Minibinder design against an Actinomycetes LysR family transcriptional regulator

Target, the LysR family regulator: MDLNLLKGLDALLEHRSVQDAAAQLGLTQPAVSRILARLRTATGDAILVRAGREMVPTGRALELRDEVRDLVARAESVLAPRRRPRSCDVVARVHRPLPRRVPVGGRADPRTDGG

Starting minibinder, 82 residues: PPRRLPAEELSDNDLWIRAADFPPEMQEIWLDILEEFEGRLTPEQRQALYDPWYDFGYGRRPDLEAFRREMRRYRREFRRQL

Predicted starting complex, target first:
């Protein structure tokens, strides 16, 4: 099981959506669907199932969630370069390195690119 | 087996997630179709992809060549409707 499978599990459980998980991971939707297939084979569990009109995690997937998040965080910590702790963590290449949930300012600048 | 879902209850996300139930070769064929037509499938087109998944998932191992022929037919038909 590779690291992309663990990150895929975490994103799929968070978003319950292949499209949103793909966006978070920087992957295509087919790639995330393949990750789900590998997760199903590796765990023997469906991971996400439909309930009514929504996709919901299985109970077993939820039990694995915390363990997977811990593994992903430790793996990323091991590979991270040494960095100073940030008293002001303003890595703002684009001002908001987090998801582009901009404040309302009407400045979701994708449109100002002349679309 | 679970009930077949009607077209109005199916979302594109349902199809992406259910692709993971196919064996790899069939999964790739189906994923190619979903990627080509993402966001542009009508409810009837989503049903057309769902029905083979339902029959495959709750039936015996399907004939790969028959599946490929059916998927090629759907691709041609969907392209005419774009």
């Amino acid at each position: 099981m590779d690291l992309n499978l663990l990150k895929g599990l975490d994103a799929l459980l968070e978003h319950r959506s292949v499209q949103d998980a793909a966006a978070q991971l920087g992957l295509t939707q087919p790639a995330v669907s393949r990750i789900l297939a590998r997760l199903r084979t590796a765990t023997g569990d469906a991971i996400l199932v439909r309930a009514g009109r929504e996709m919901v995690p299985t109970g077993r997937a939820l039990e694995l969630r915390d363990e997977v998040r811990d593994l992903v965080a430790r793996a990323e910590s091991v590979l991270a370069p040494r960095r100073r702790p940030r008293s002001c963590d303003v890595v703002a290449r684009v001002h908001r390195p987090l998801p582009r949930r901009v404040p309302v300012g009407g400045r979701a600048d994708p449109r100002t690119d002349g679309g | 087996p679970p009930r077949r879902l009607p077209a109005e209850e199916l979302s594109d996300n349902d199809l992406w997630i259910r692709a993971a139930d196919f064996p790899p070769e069939m999964q790739e064929i189906w994923l190619d179709i979903l990627e080509e037509f993402e966001g542009r499938l009508t409810p009837e087109q989503r049903q057309a992809l769902y029905d083979p998944w339902y029959d495959f998932g709750y039936g015996r191992r399907p004939d790969l060549e028959a599946f490929r022929r059916e998927m090629r037919r759907y691709r041609r038909e969907f392209r005419r409707q774009l």

The site on the target comprised helical residues V18, Q19, Q29, P30, S33, R34, L36, A37 and R40, strand residues L48, R50 and M55, and loop residues R16 and S17. The starting binder met it with its first two helices and nearby loops. All structures and binding effects described here were computed, and none was measured. Each candidate was made from the working design, meaning the best design up to that point, and was compared with it. Mutations always refer to the binder.

1. The first candidate combined R18Y in helix 1 with M26Y in helix 2. Binder R18 had only grazed target R50, and M26 had no consistent contact with the target. Predicted binding under the pair was improved, and this became the working design. The new Y18 rested against target M55, while Y26 stayed out of the interface. An aromatic ring suits a methionine neighbour, and removing a positive charge near target R50 may also have helped, but neither mutation was tested alone.

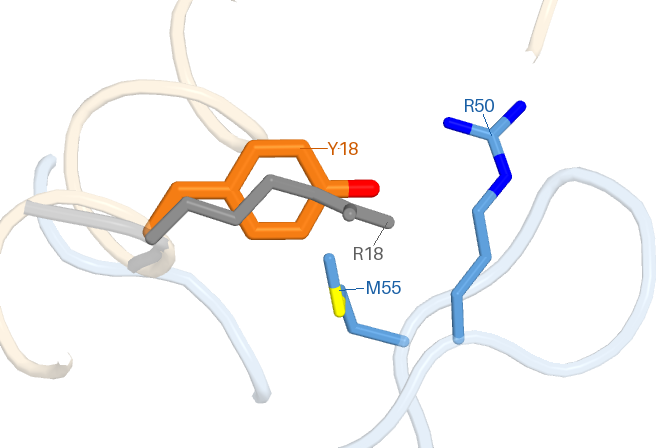
R18Y beside target R50 and M55, with the old side chain in gray, the new one in orange and target residues in blue. These views use one predicted model apiece and draw its polar contacts as dashes; the text counts only contacts that most of the models share.

2. I17V shortened a helix 1 residue that lay against target L36 and M55 and made a backbone hydrogen bond to target R40. With this mutation applied, computed binding stayed about flat, and the working design kept I17. Valine retained only the M55 contact. Keeping a branched, nonpolar side chain was apparently enough to tolerate the loss of the others.

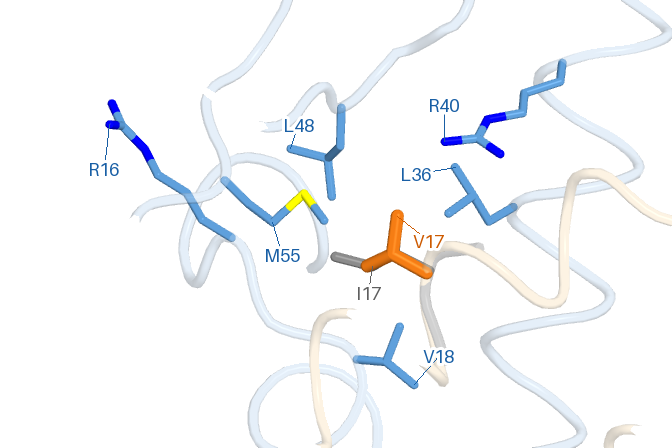
I17V among target R16, V18, L36, R40, L48 and M55.

3. A20R, L31V and E38K were made together. Binder A20 in helix 1 had nestled against target L36, A37 and R40, binder L31 in helix 2 had touched target P30 and R34, and binder loop residue E38 had hydrogen-bonded to target Q29. Set against the working design, the candidate was predicted to be a far weaker binder and was dropped. It could not be placed reliably on the target. A long, positive arginine in a small space beside target R40 was a plausible cause, although the other mutations may have contributed.

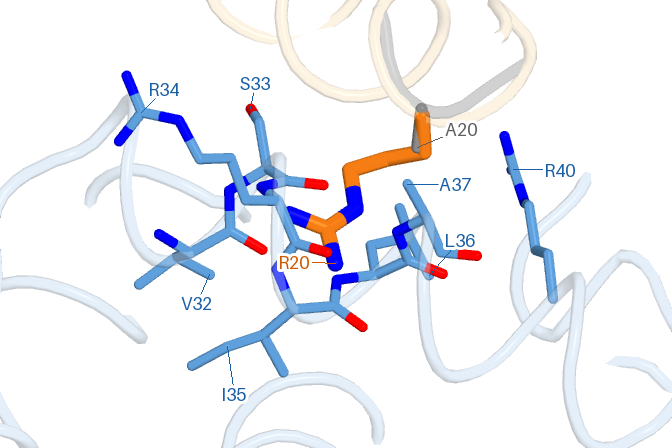
A20R, with the candidate laid onto the earlier design's pose, near target S33, L36, A37 and R40.

4. I17V was next paired with A20Q, changing both of the helix 1 residues that met target L36 and R40. Modelled binding was severely impaired, and the pair was not kept. No dependable bound arrangement emerged. Because I17V alone had made little difference, suspicion fell on the glutamine, which was probably too large for the space that alanine occupied, though the two mutations could have acted jointly.

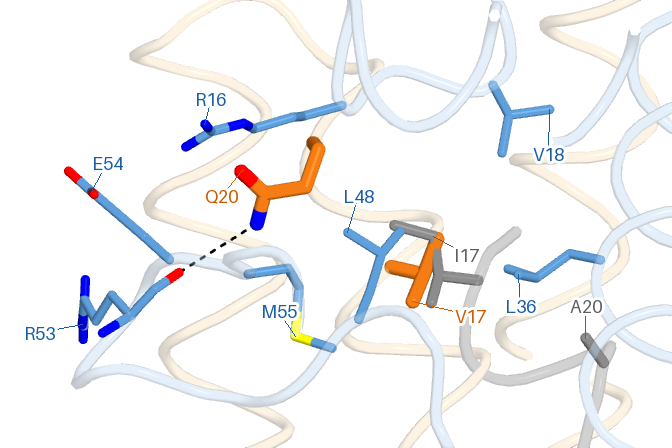
I17V and A20Q, with target residues including V18, L36, L48 and M55.

5. L31H and E38M replaced the leucine lying on target P30 and R34 and the glutamate bonded to target Q29. With both applied, predicted binding went down sharply, leaving the working design unchanged. H31 touched target P30 and S33 and hydrogen-bonded to the serine, but neither it nor binder Q27 still lay against target R34. M38 hardly reached target Q29. The new hydrogen bond seemingly could not make up for the lost packing and the missing polar partner for Q29.

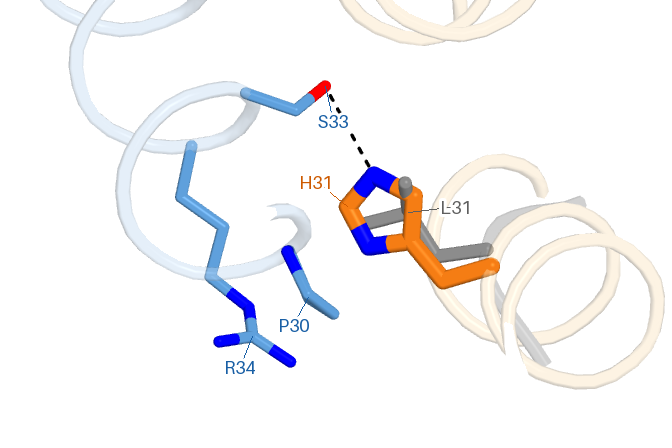
L31H next to target P30, S33 and R34.

6. This candidate carried W16Y, Q27E and E38R. Binder W16 in helix 1 had covered target V18, Q29 and P30, with a hydrogen bond to Q29 and a backbone one to S33. Binder Q27 in helix 2 had bonded to the backbone of target S33 and leaned on R34, and binder E38 had bonded to target Q29. The candidate was computed to be a much weaker binder than the working design and was discarded. Y16 kept the tryptophan's contacts except the bond to target Q29, which R38 also scarcely reached. E27 still met target S33 and R34. Loss of hydrogen bonding to Q29 was a likely cause, though no single mutation could be blamed.

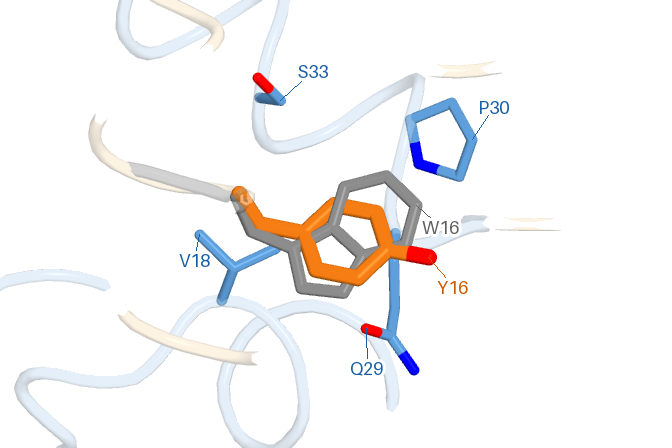
W16Y against target V18, Q29, P30 and S33.

7. D21Q neutralized the helix 1 aspartate that formed a salt bridge with target R40. Predicted binding under D21Q was impaired, so D21 stayed. The glutamine made only marginal contact with the arginine. As this was a lone mutation, it suggested that the negative charge mattered here and that a neutral amide was no substitute.

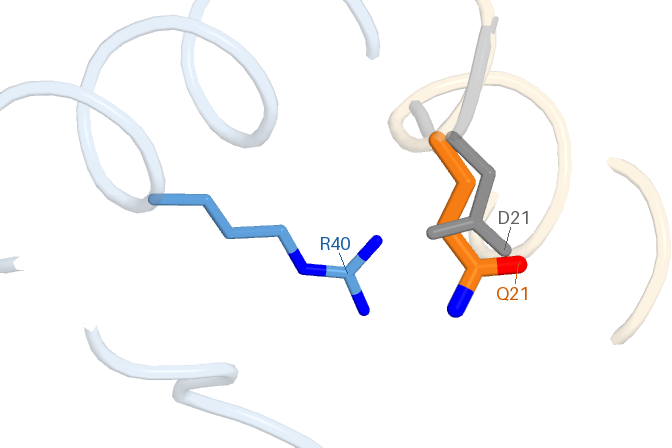
D21Q and target R40, with the old binder laid onto the new pose.

8. Q27M changed the helix 2 glutamine that hydrogen-bonded to the backbone of target S33 and lay against R34. With it applied, modelled binding went up, and M27 joined Y18 in the working design. Methionine gave up the hydrogen bond but packed against target R34 and A37. Its flexible, nonpolar chain probably matched the alanine methyl group and the hydrocarbon stem of the arginine better than an amide did.

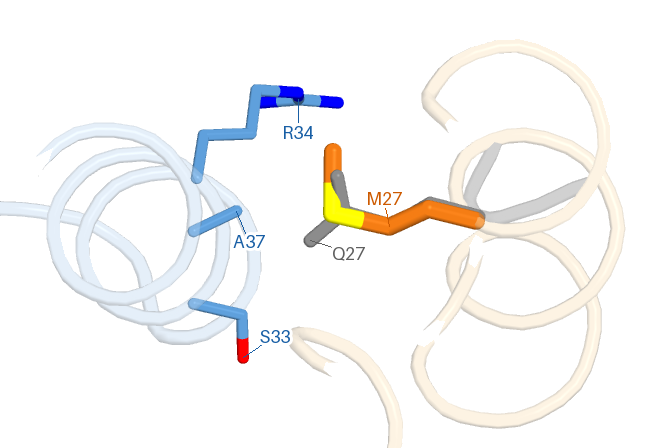
Q27M with target S33, R34 and A37, the old binder laid onto the new pose.

9. S11T in a loop, G57R in helix 3 and Y74L in helix 4 altered residues with no lasting target contact. Set against the working design, this candidate was predicted to be a stronger binder, and all three mutations were carried forward. The new residues did not engage the target either, although the binder shifted on the site. Direct contacts did not explain the gain. An effect on the binder's own fold was possible.

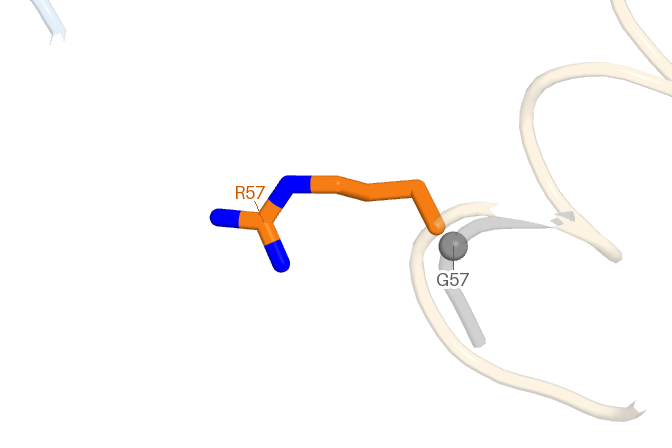
G57R, with no target residue close enough to be drawn.

10. E9P was combined with A20L. Binder loop residue E9 had made a backbone hydrogen bond to target R50, and binder A20 had fitted against target L36, A37 and R40. Computed binding was greatly impaired, and the candidate was set aside. The binder moved, bringing L20 onto target V49, R50 and M55 and binder D14 into a salt bridge with target R53, which P9 just brushed. Binder L5 left target R50, and binder N13 lost target R16 and S17. Leucine may have been too bulky for the alanine's place, in keeping with the arginine and glutamine candidates, but proline could also have distorted the loop.

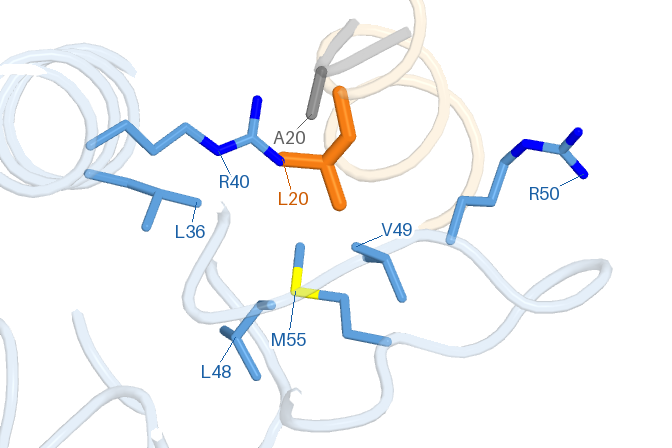
A20L with target L36, R40, L48, V49, R50 and M55, the old binder laid onto the new pose.

11. E28Y replaced the helix 2 glutamate that formed a salt bridge with target R34. With the tyrosine in place, predicted binding stayed roughly level, and the working design retained E28. Y28 found no steady partner, and binder L31 also lost touch with target R34. Unlike the bridge made by binder D21, this one appeared dispensable, perhaps because water competed effectively for its charges.

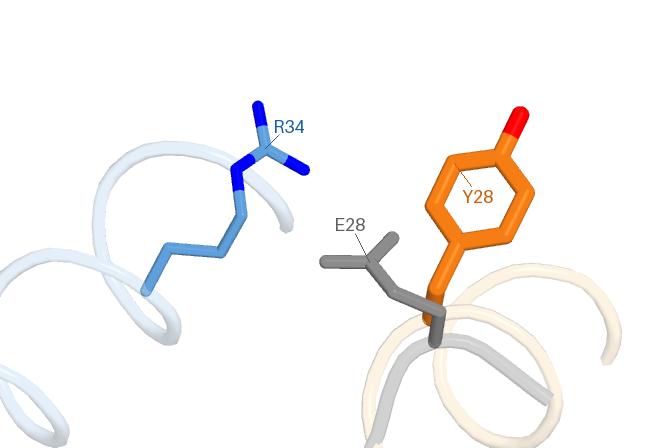
E28Y near target R34.

12. L5F and W16H changed a loop leucine resting on target R50 and the tryptophan spanning target V18, Q29, P30 and S33. The candidate was modelled as a weaker binder than the working design and was not adopted. F5 had no stable contact. H16 preserved the hydrogen bonds but no longer covered target P30, while binder I17 picked up target L48. The smaller ring may have buried too little surface, though its effect could not be separated from that of L5F.

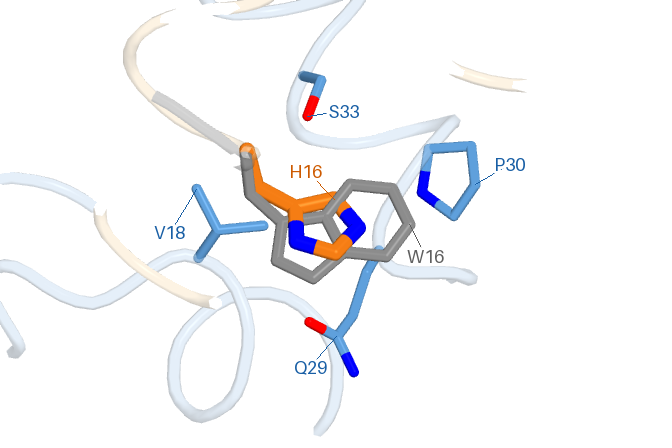
W16H against target V18, Q29, P30 and S33.

13. N13E, I17F and Y18W all fell in helix 1. Binder N13 had hydrogen-bonded to the backbone of target R16 and V18 and touched S17. Binder I17 had met target L36, R40 and M55, and binder Y18 had also lain on that methionine. Predicted binding under these mutations was impaired, and none was kept. E13 traded the backbone bonds for a bond to target S17 and contact with Q19. F17 spread over target L36, L48, V49 and M55 but lost the bond to R40. W18 only skimmed target R50, and both it and binder D14 were off target M55. The wider nonpolar contact of F17 apparently did not offset these losses.

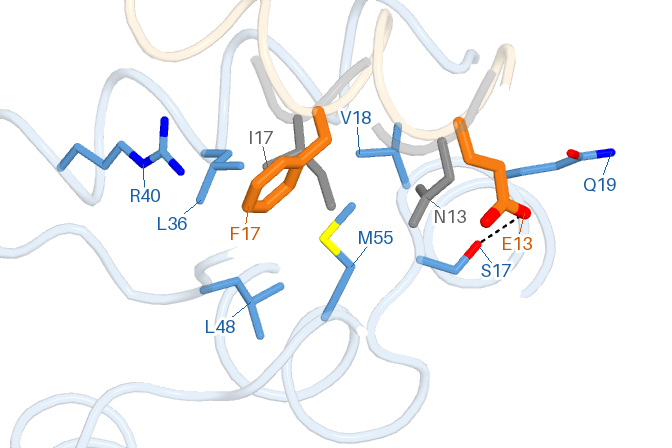
I17F and N13E among target S17, V18, Q19, L36, R40, L48 and M55.

14. N13R and L31K replaced the asparagine bonded to the backbone of target R16 and V18 and the leucine then lying across target P30, S33 and R34. With both applied, computed binding fell steeply, and the working design stood. The candidate's position on the target was too uncertain for contacts to be read. Each mutation put a positive charge near a target arginine, R16 or R34, so repulsion may have compounded the loss of the original interactions.

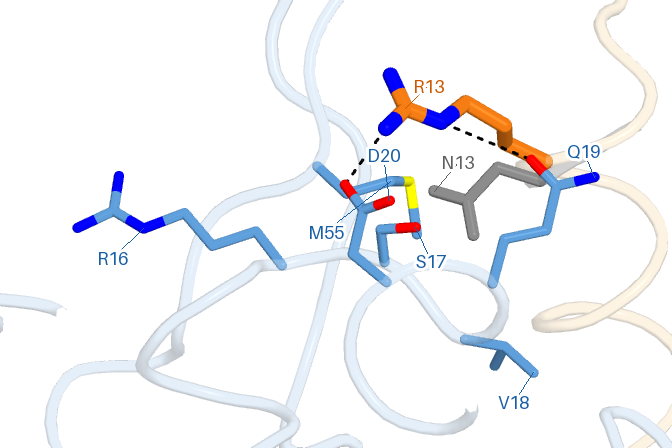
N13R near target R16, S17, V18, Q19, D20 and M55.

15. N13T and Y18L changed the same backbone-bonding asparagine and the tyrosine on target M55. Set against the working design, the candidate was predicted to be a far weaker binder and was dropped. T13 still touched target S17 but made no bonds to the neighbouring backbone. L18 had no persistent contact, and binder D14 lost target M55. Threonine probably lacked the reach of the asparagine amide, and leucine that of the tyrosine ring, but their shares in the result were unresolved.

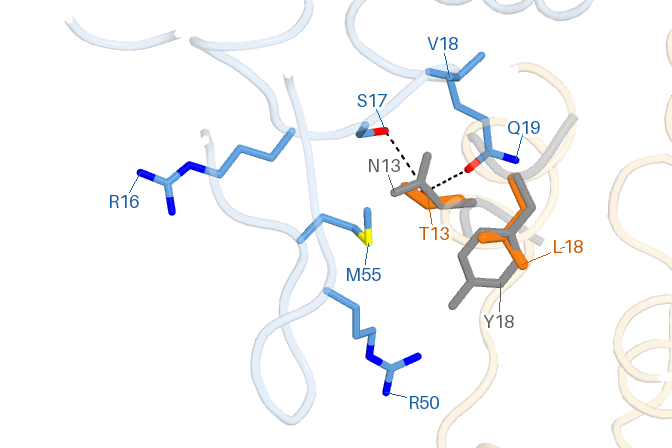
N13T and Y18L with target R16, S17, V18, Q19, R50 and M55.

16. L5Q put a polar side chain in place of the loop leucine that leaned on target R50. Modelled binding under L5Q was essentially preserved, and the working design kept L5. Glutamine still lay against target R50, while binder E9 lost its backbone bond to that arginine and binder W16 gained contact with target Q19. Position 5 seemed not to require a strictly nonpolar residue.

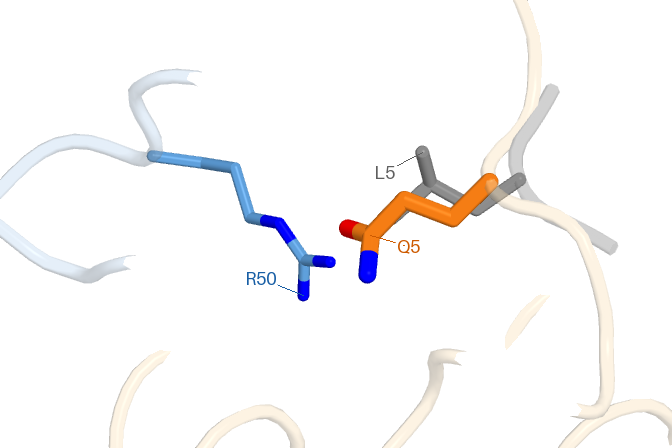
L5Q beside target R50.

The best design overall was candidate 9, which carried S11T, R18Y, M26Y, Q27M, G57R and Y74L. It was predicted to bind far better than the starting minibinder, and its interface was modelled with confidence.

Final sequence: PPRRLPAEELTDNDLWIYAADFPPEYMEIWLDILEEFEGRLTPEQRQALYDPWYDFRYGRRPDLEAFRREMRRLRREFRRQL

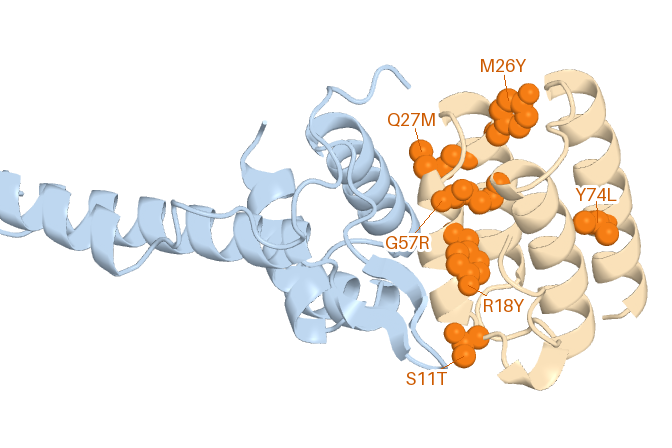
The whole final complex, with the target in pale blue, the binder in pale orange and the side chains that differ from the start as orange spheres.

The predictions favored an interface carried by binder helix 1 and supported by helix 2. The clearest evidence, from single mutations, was for an acidic residue at binder position 21 facing target R40 and a flexible nonpolar one at position 27 against target R34 and A37. Combined mutations pointed less directly to a very small side chain at position 20, asparagine at 13 to bond with the target backbone, and tryptophan at 16 to both cover target P30 and bond to Q29. They likewise favored tyrosine at 18 on target M55, leucine at 31 over target P30 and R34, and glutamate at 38 for target Q29. Binder D14 paired with target R50 but was never varied. Valine at 17, glutamine at 5 and tyrosine at 28 were tolerated without gain. The changes to avoid, as far as the predictions went, were added bulk at binder position 20, loss of the charge at 21, polar or positive residues at 31, and replacements that gave up the hydrogen bonds to target Q29 or to the backbone of target R16 and V18.